Side-chain preferences at a nanobody interface with a PqqD family protein

The target is a PqqD family protein from Lysobacter, or possibly one domain of it: MNADDSVRKADGVRWRPVPQAECLMVFSPHSGRIHWLALDTWLLFELCDGRNVDAVARGYAELAGDKLGGGDARARAERGLASLLGSRLIEAAPA

The starting binder is a nanobody: EVQLVESGGGLVQAGGSLRLSCVASGIDLEMYLVAWYRQPPGNERDWVATILLGLTSYADSVKGRFTVSRDNAKNTLYLQMNSLEPEDTATYYCWDQSRRIWGQGTLVTVSS

The predicted pose of the binder on its target:
Amino acid sequence: MNADDSVRKADGVRWRPVPQAECLMVFSPHSGRIHWLALDTWLLFELCDGRNVDAVARGYAELAGDKLGGGDARARAERGLASLLGSRLIEAAPA
Amino acid sequence: EVQLVESGGGLVQAGGSLRLSCVASGIDLEMYLVAWYRQPPGNERDWVATILLGLTSYADSVKGRFTVSRDNAKNTLYLQMNSLEPEDTATYYCWDQSRRIWGQGTLVTVSS
Repeated sequence: MNADDSVRKADGVRWRPVPQAECLMVFSPHSGRIHWLALDTWLLFELCDGRNVDAVARGYAELAGDKLGGGDARARAERGLASLLGSRLIEAAPA
Repeated sequence: EVQLVESGGGLVQAGGSLRLSCVASGIDLEMYLVAWYRQPPGNERDWVATILLGLTSYADSVKGRFTVSRDNAKNTLYLQMNSLEPEDTATYYCWDQSRRIWGQGTLVTVSS
């Protein structure tokens, strides 16, 4: 996944917040499964709206600050995006 | 239709406090990522604070002085600003990330 690739929520994926559990419930027709996203992965999923990976990482770092863990926010964002892509909850396309 | 309306801005002396409100219609704020931004005169918009469910985060320049909170019954987001400094002078905006909607802004002026 390259910094210039665009990322968006995958076609047909539906989601519903579950506030009492502090998670997002996501159904994907591609996996045929329900996925549960914790707050930091939920934040990244929200940012996948067609912007490129670099912009997602910047938005994540800007909005989350240090609250979602220590260390390199960009690296955390990239790992979270890779997880979302691997679960087929988002799609990536070359620039 | 989704609308975000900020209020509570005004003129305040340095060291003072102010509480901003952002009232939403057309969405349930509890369920969406919402943030406060500010635009100082002649500058770009800067991130101030984020709330998503139990997650809150603050820009370093406001940590310890500003608190974001939410009243779900009133569908209203708050920004409590304490120990205000002249550098906090800006138009403050509410932002709904999911729908990419800005409010109209509310001006805060901090005099020395």

The site combines nonpolar target residues, including P19, L39, W42, L43 and L63, with charged ones such as E46, D49 and E62. Initially, the binder's CDR1 loop touches target P17 and L43, CDR2 covers much of the nonpolar surface, and CDR3 reaches target E46, L47 and D49. Numbering is sequential along each chain and follows no antibody scheme.

All structures and binding effects are computed, not measured, and may be mistaken. Each design modifies the running best, initially the starting nanobody, and is compared with it.

(1) M31F+S57G scores above the starting nanobody and becomes the running best. In CDR1, binder M31 contacts only target P17, whereas the phenylalanine ring spans P17 and P19. In CDR2, position 57 only grazes the region around target L63, with or without its side chain. Binder L33, W47 and L53 each lose a contact, and this design alone cannot apportion the gain between the substitutions.

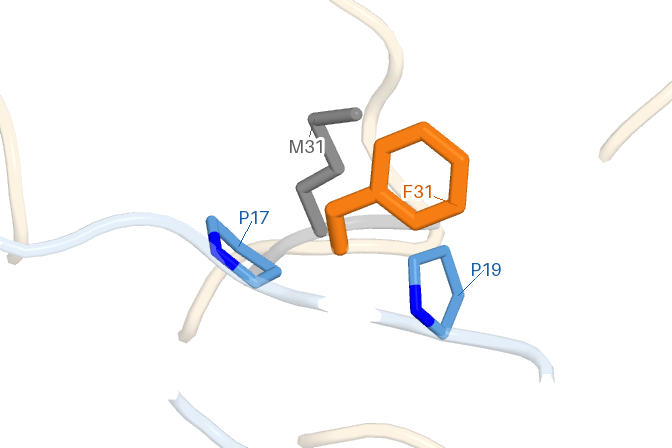
M31F beside target P17 and P19, with the old side chain in gray, the new one in orange and target residues in blue. Dashes in these pictures mark polar contacts in a single prediction; the text counts only contacts that most of the models share.

(2) G57W scores far below the running best. Binder G57 lies just within reach of target E62 and L63, and with tryptophan there the model finds no reliable binding arrangement. The indole is probably too large for the space beside this helix.

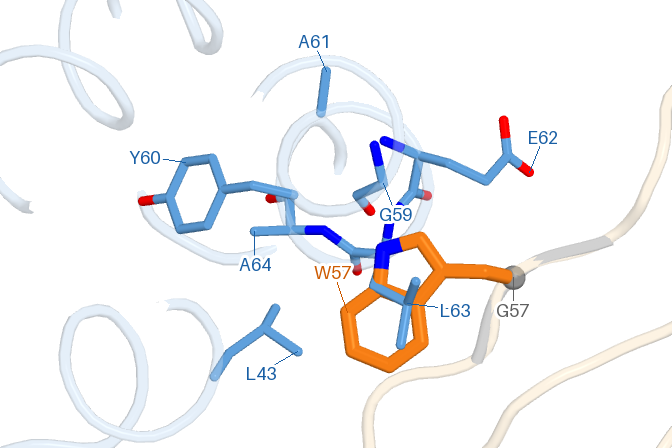
G57W laid onto the earlier design's pose, near target L43 and residues G59 to A64.

(3) With T50H, the nanobody is far less likely to bind, by the model. Binder T50 in CDR2 rests against target L63, while the histidine variant cannot be placed with confidence. A larger, polar ring may fit poorly where the compact threonine meets the leucine.

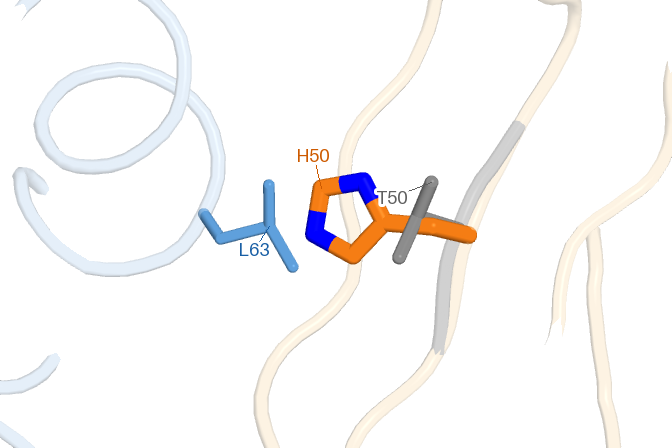
T50H superimposed on the earlier design's pose, beside target L63.

(4) L52F scores above the running best and is carried forward. The CDR2 leucine contacts target L39, W42 and L43; phenylalanine keeps these partners and also reaches E46. Its broad ring plausibly fills this hydrophobic patch better, outweighing the contacts lost between binder L53 and target E22, and between binder L55 and target L39 and L68.

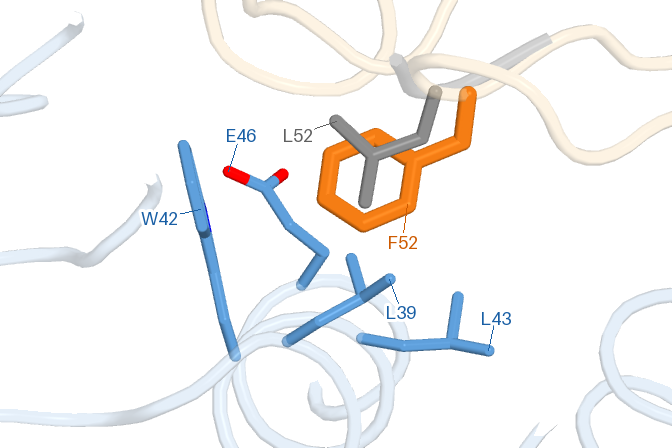
L52F among target L39, W42, L43 and E46.

(5) G57S, which restores the original serine, scores below the running best. Serine sits more closely against target E62 and L63 than glycine does, but E62 loses its backbone hydrogen bond with binder Y58 and its salt bridge with binder K63. Even a small side chain here seems to disturb the neighboring polar contacts.

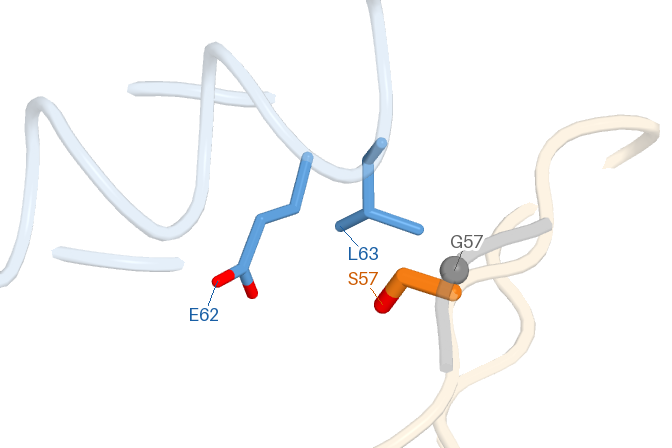
G57S next to target E62 and L63.

(6) F31L+S98R scores far below the running best. Beforehand, binder F31 lies against target P17 and P19, and S98 in CDR3 hydrogen-bonds to target E46. Afterwards there is no dependable model of the complex, so the cost of removing the ring cannot be separated from that of adding a long, charged side chain.

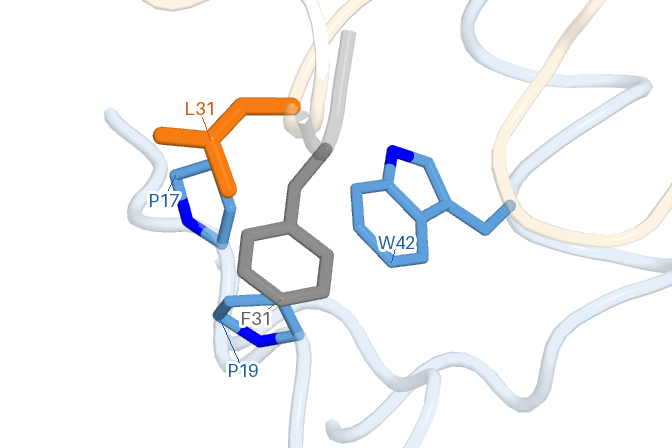
F31L with target P17, P19 and W42.

(7) E30N+F31M+L53A makes binding more likely, by the model, and gives the new running best. Binder N30 brushes target P19, where glutamate has no stable contact. The restored M31 trades target P17 for E22 and W42 while keeping P19, and A53 withdraws from W42 and nearly from L39. Shortening residue 53 may make room for methionine against the tryptophan, although no substitution is tested alone. Binder L55 also regains target L68, while F52 loses target E46.

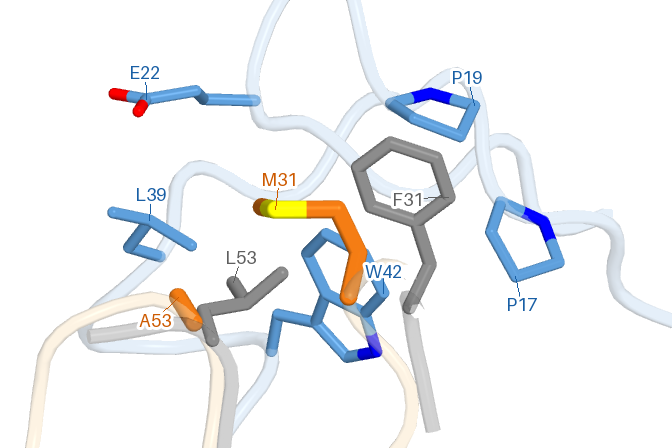
F31M+L53A with target P17, P19, E22, L39 and W42.

(8) F52I scores below the running best. Isoleucine holds on to target W42 and L43 but loses L39, and the links from binder Y58 and K63 to target E62 disappear. New contacts elsewhere, including a backbone hydrogen bond from binder T56 to target K67, do not compensate. The branched side chain appears to span the patch less well than a ring.

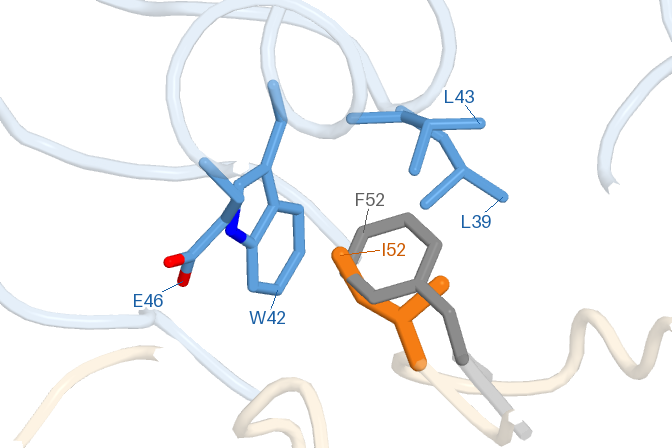
F52I facing target L39, W42, L43 and E46.

(9) L55T leaves the nanobody far less likely to bind, by the model. Binder L55 in CDR2 nestles against target L63, K67 and L68, and the threonine variant yields no trustworthy placement. These leucines and the aliphatic stem of the lysine probably need a longer, less polar partner.

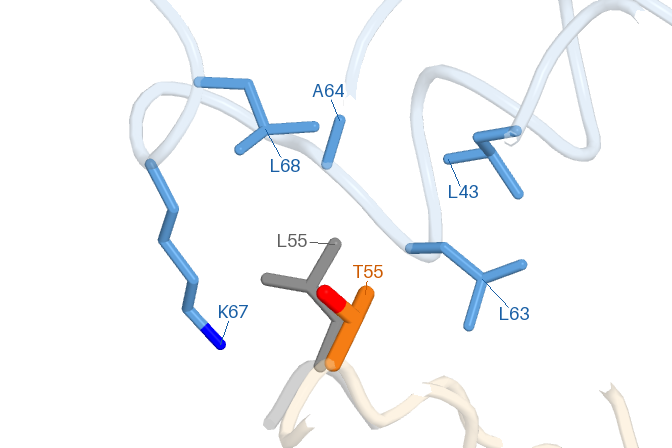
L55T laid onto the earlier design's pose, among target L43, L63, A64, K67 and L68.

(10) Y32R scores above the running best and is retained. The CDR1 tyrosine touches target P17, whereas arginine has no lasting partner. In CDR3, binder R100 gains a hydrogen bond to the backbone of target D49, and S98 loses its bond to target E46. Added positive charge may suit the acidic residues of the site, but the contacts do not clearly explain the gain.

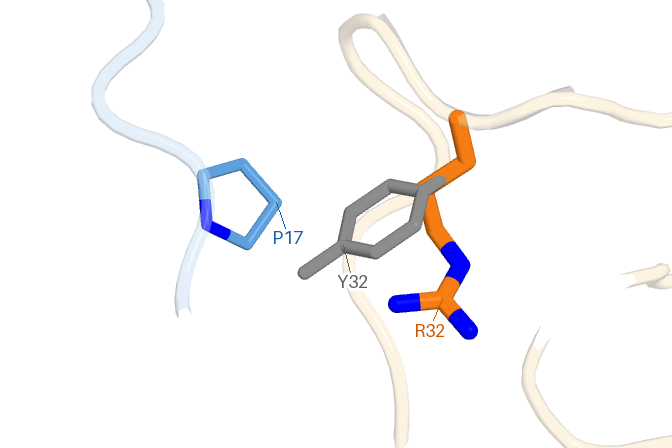
Y32R beside target P17.

(11) N30E+Q97N scores below the running best. Binder N30, by now settled against target P19, gives way to a glutamate that hardly reaches it. In CDR3, N97 keeps the glutamine's hydrogen bond to the target E46 backbone but exchanges D49 for further bonds to E46 and R51. Binder R100 and Y58 lose their bonds to target D49 and E62, respectively. Either substitution could be responsible.

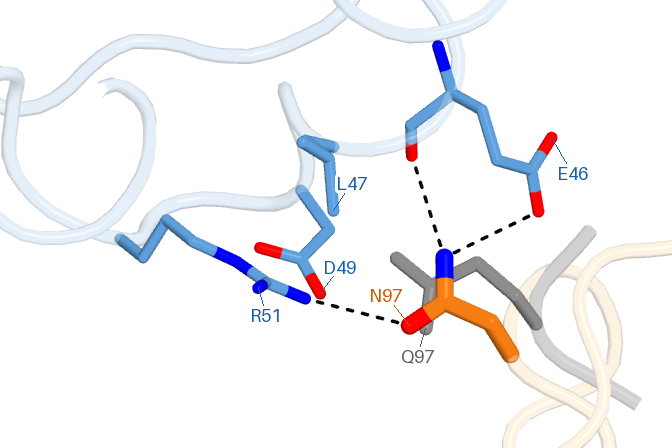
Q97N with target E46, L47, D49 and R51.

(12) For T50M+F52L+T56Y, the score falls far below the running best. Local contacts change little: binder residue 50 still meets target L63, residue 52 still meets L39, W42 and L43, and residue 56 remains peripheral. Elsewhere, some contacts form, but binder M31 loses target E22 and Y58 loses target E62. Design 4 suggests that removing the ring contributes, though the size of the drop is not explained.

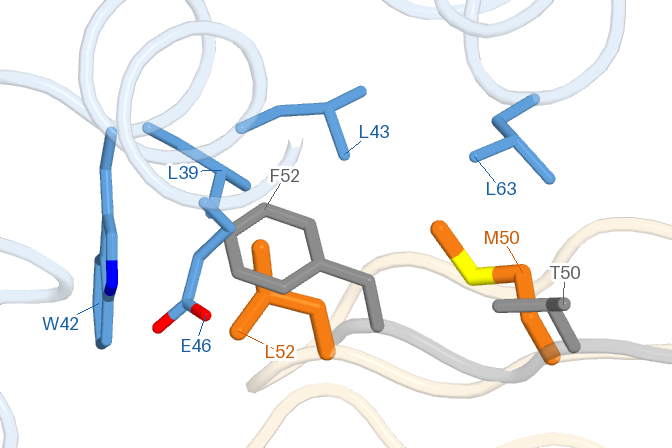
T50M+F52L with target L39, W42, L43, E46 and L63.

(13) R100N is far less likely to bind than the running best, by the model. The CDR3 arginine hydrogen-bonds to the backbone of target D49; asparagine makes no persistent contact, and binder Q97 also loses D49. The length and positive charge of arginine may both help hold the loop against this aspartate.

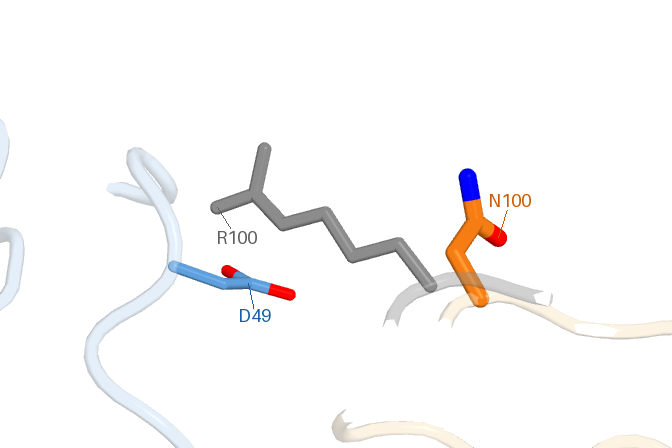
R100N near target D49.

(14) N30G+G57S scores below the running best. Binder residue 30 loses target P19, while serine again presses against target E62 and L63 and the hydrogen bond from binder Y58 to E62 is lost. The resemblance to design 5 suggests that serine accounts for at least part of the decline.

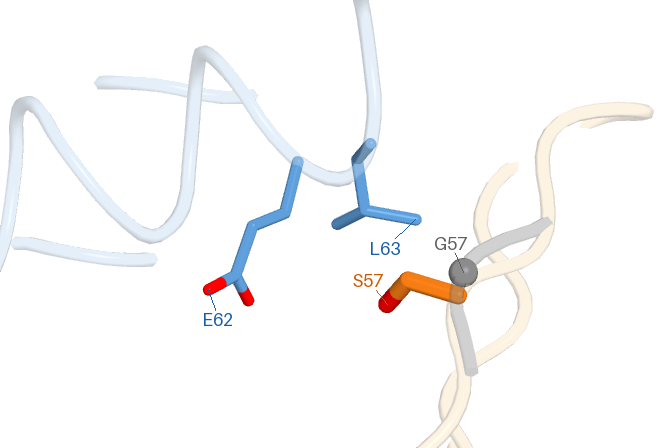
G57S alongside target E62 and L63.

(15) F52A makes predicted binding far less likely. The binder's phenylalanine bridges target L39, W42 and L43, and with only a methyl group left, no convincing complex emerges. Together with the leucine and isoleucine results, this points to a need for substantial nonpolar bulk here.

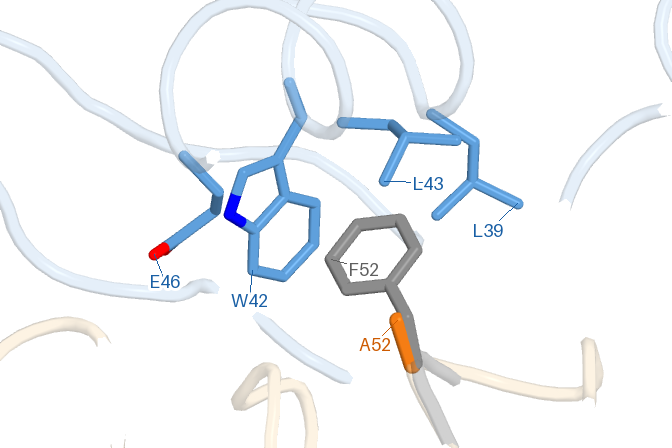
F52A superimposed on the earlier design's pose, with target L39, W42, L43 and E46.

(16) L55V+Y58R scores far below the running best. Binder V55 retains target L63 but no longer reaches K67 or L68, and R58 lacks the tyrosine's backbone hydrogen bond to target E62. The cost cannot be assigned to either alone, although valine, like threonine in design 9, may be too short.

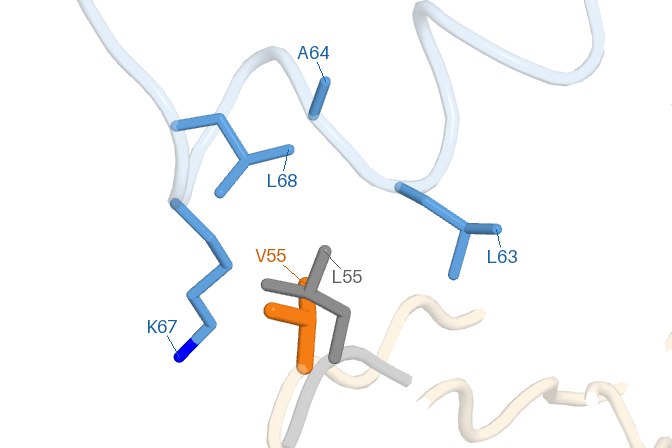
L55V with target L63, A64, K67 and L68.

(17) S98R, now on its own, scores far below the running best. Binder S98 at this stage hydrogen-bonds to target W15. Arginine instead forms a salt bridge with target E46, but the nanobody shifts position and its Y58 loses target E62. Accommodating the long side chain apparently costs more than the charge pair returns.

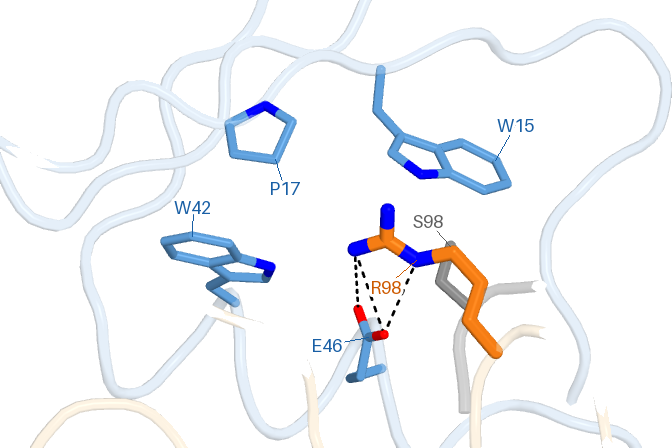
S98R among target W15, P17, W42 and E46.

(18) T50Y+F52I is far less likely to bind, by the model. Binder T50 and F52 together cover target L63, L39, W42 and L43, and the variant has no well-defined orientation on this surface. Because F52I alone does less harm in design 8, on a slightly different background, the bulky tyrosine probably adds a penalty.

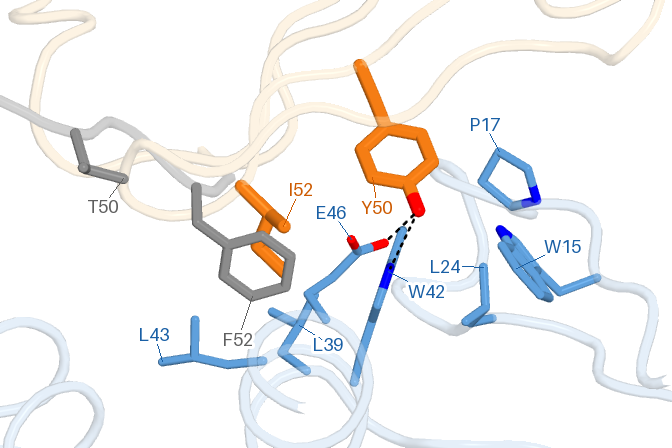
T50Y+F52I laid onto the earlier design's pose, with target residues including W15, L39, W42 and L43.

The overall best is design 10, which carries E30N+Y32R+L52F+L53A+S57G, scores far above the starting nanobody and has a confidently predicted interface. Its sequence is: EVQLVESGGGLVQAGGSLRLSCVASGIDLNMRLVAWYRQPPGNERDWVATIFAGLTGYADSVKGRFTVSRDNAKNTLYLQMNSLEPEDTATYYCWDQSRRIWGQGTLVTVSS

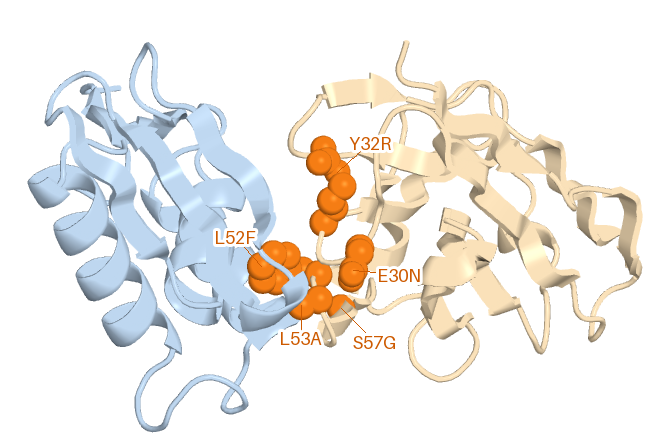
The whole final complex, with the target in pale blue, the binder in pale orange and side chains that differ from the start as orange spheres.

Against this target, the predictions favor a hydrophobic core built on CDR2. Binder position 52 does best with phenylalanine across target L39, W42 and L43, and position 55 with a leucine that reaches target L63, K67 and L68. Nearby binder residues are best kept compact: threonine at 50 and glycine at 57, the latter apparently letting Y58 and K63 engage target E62. Binder N30, M31 and A53 are favored as a set, with methionine against target P19, E22 and W42, while R32 helps without a steady contact.

At the polar edge, the predictions favor hydrogen bonds from CDR3: binder Q97 to target E46 and D49, a small S98 to target W15, and R100 to the backbone of target D49. They disfavor rings at binder positions 50 and 57, smaller side chains at 52, 55 and 100, and arginine at 98. A new local contact is also a poor guide on its own, since several lower-scoring designs gain one while losing the hydrogen bond between binder Y58 and target E62.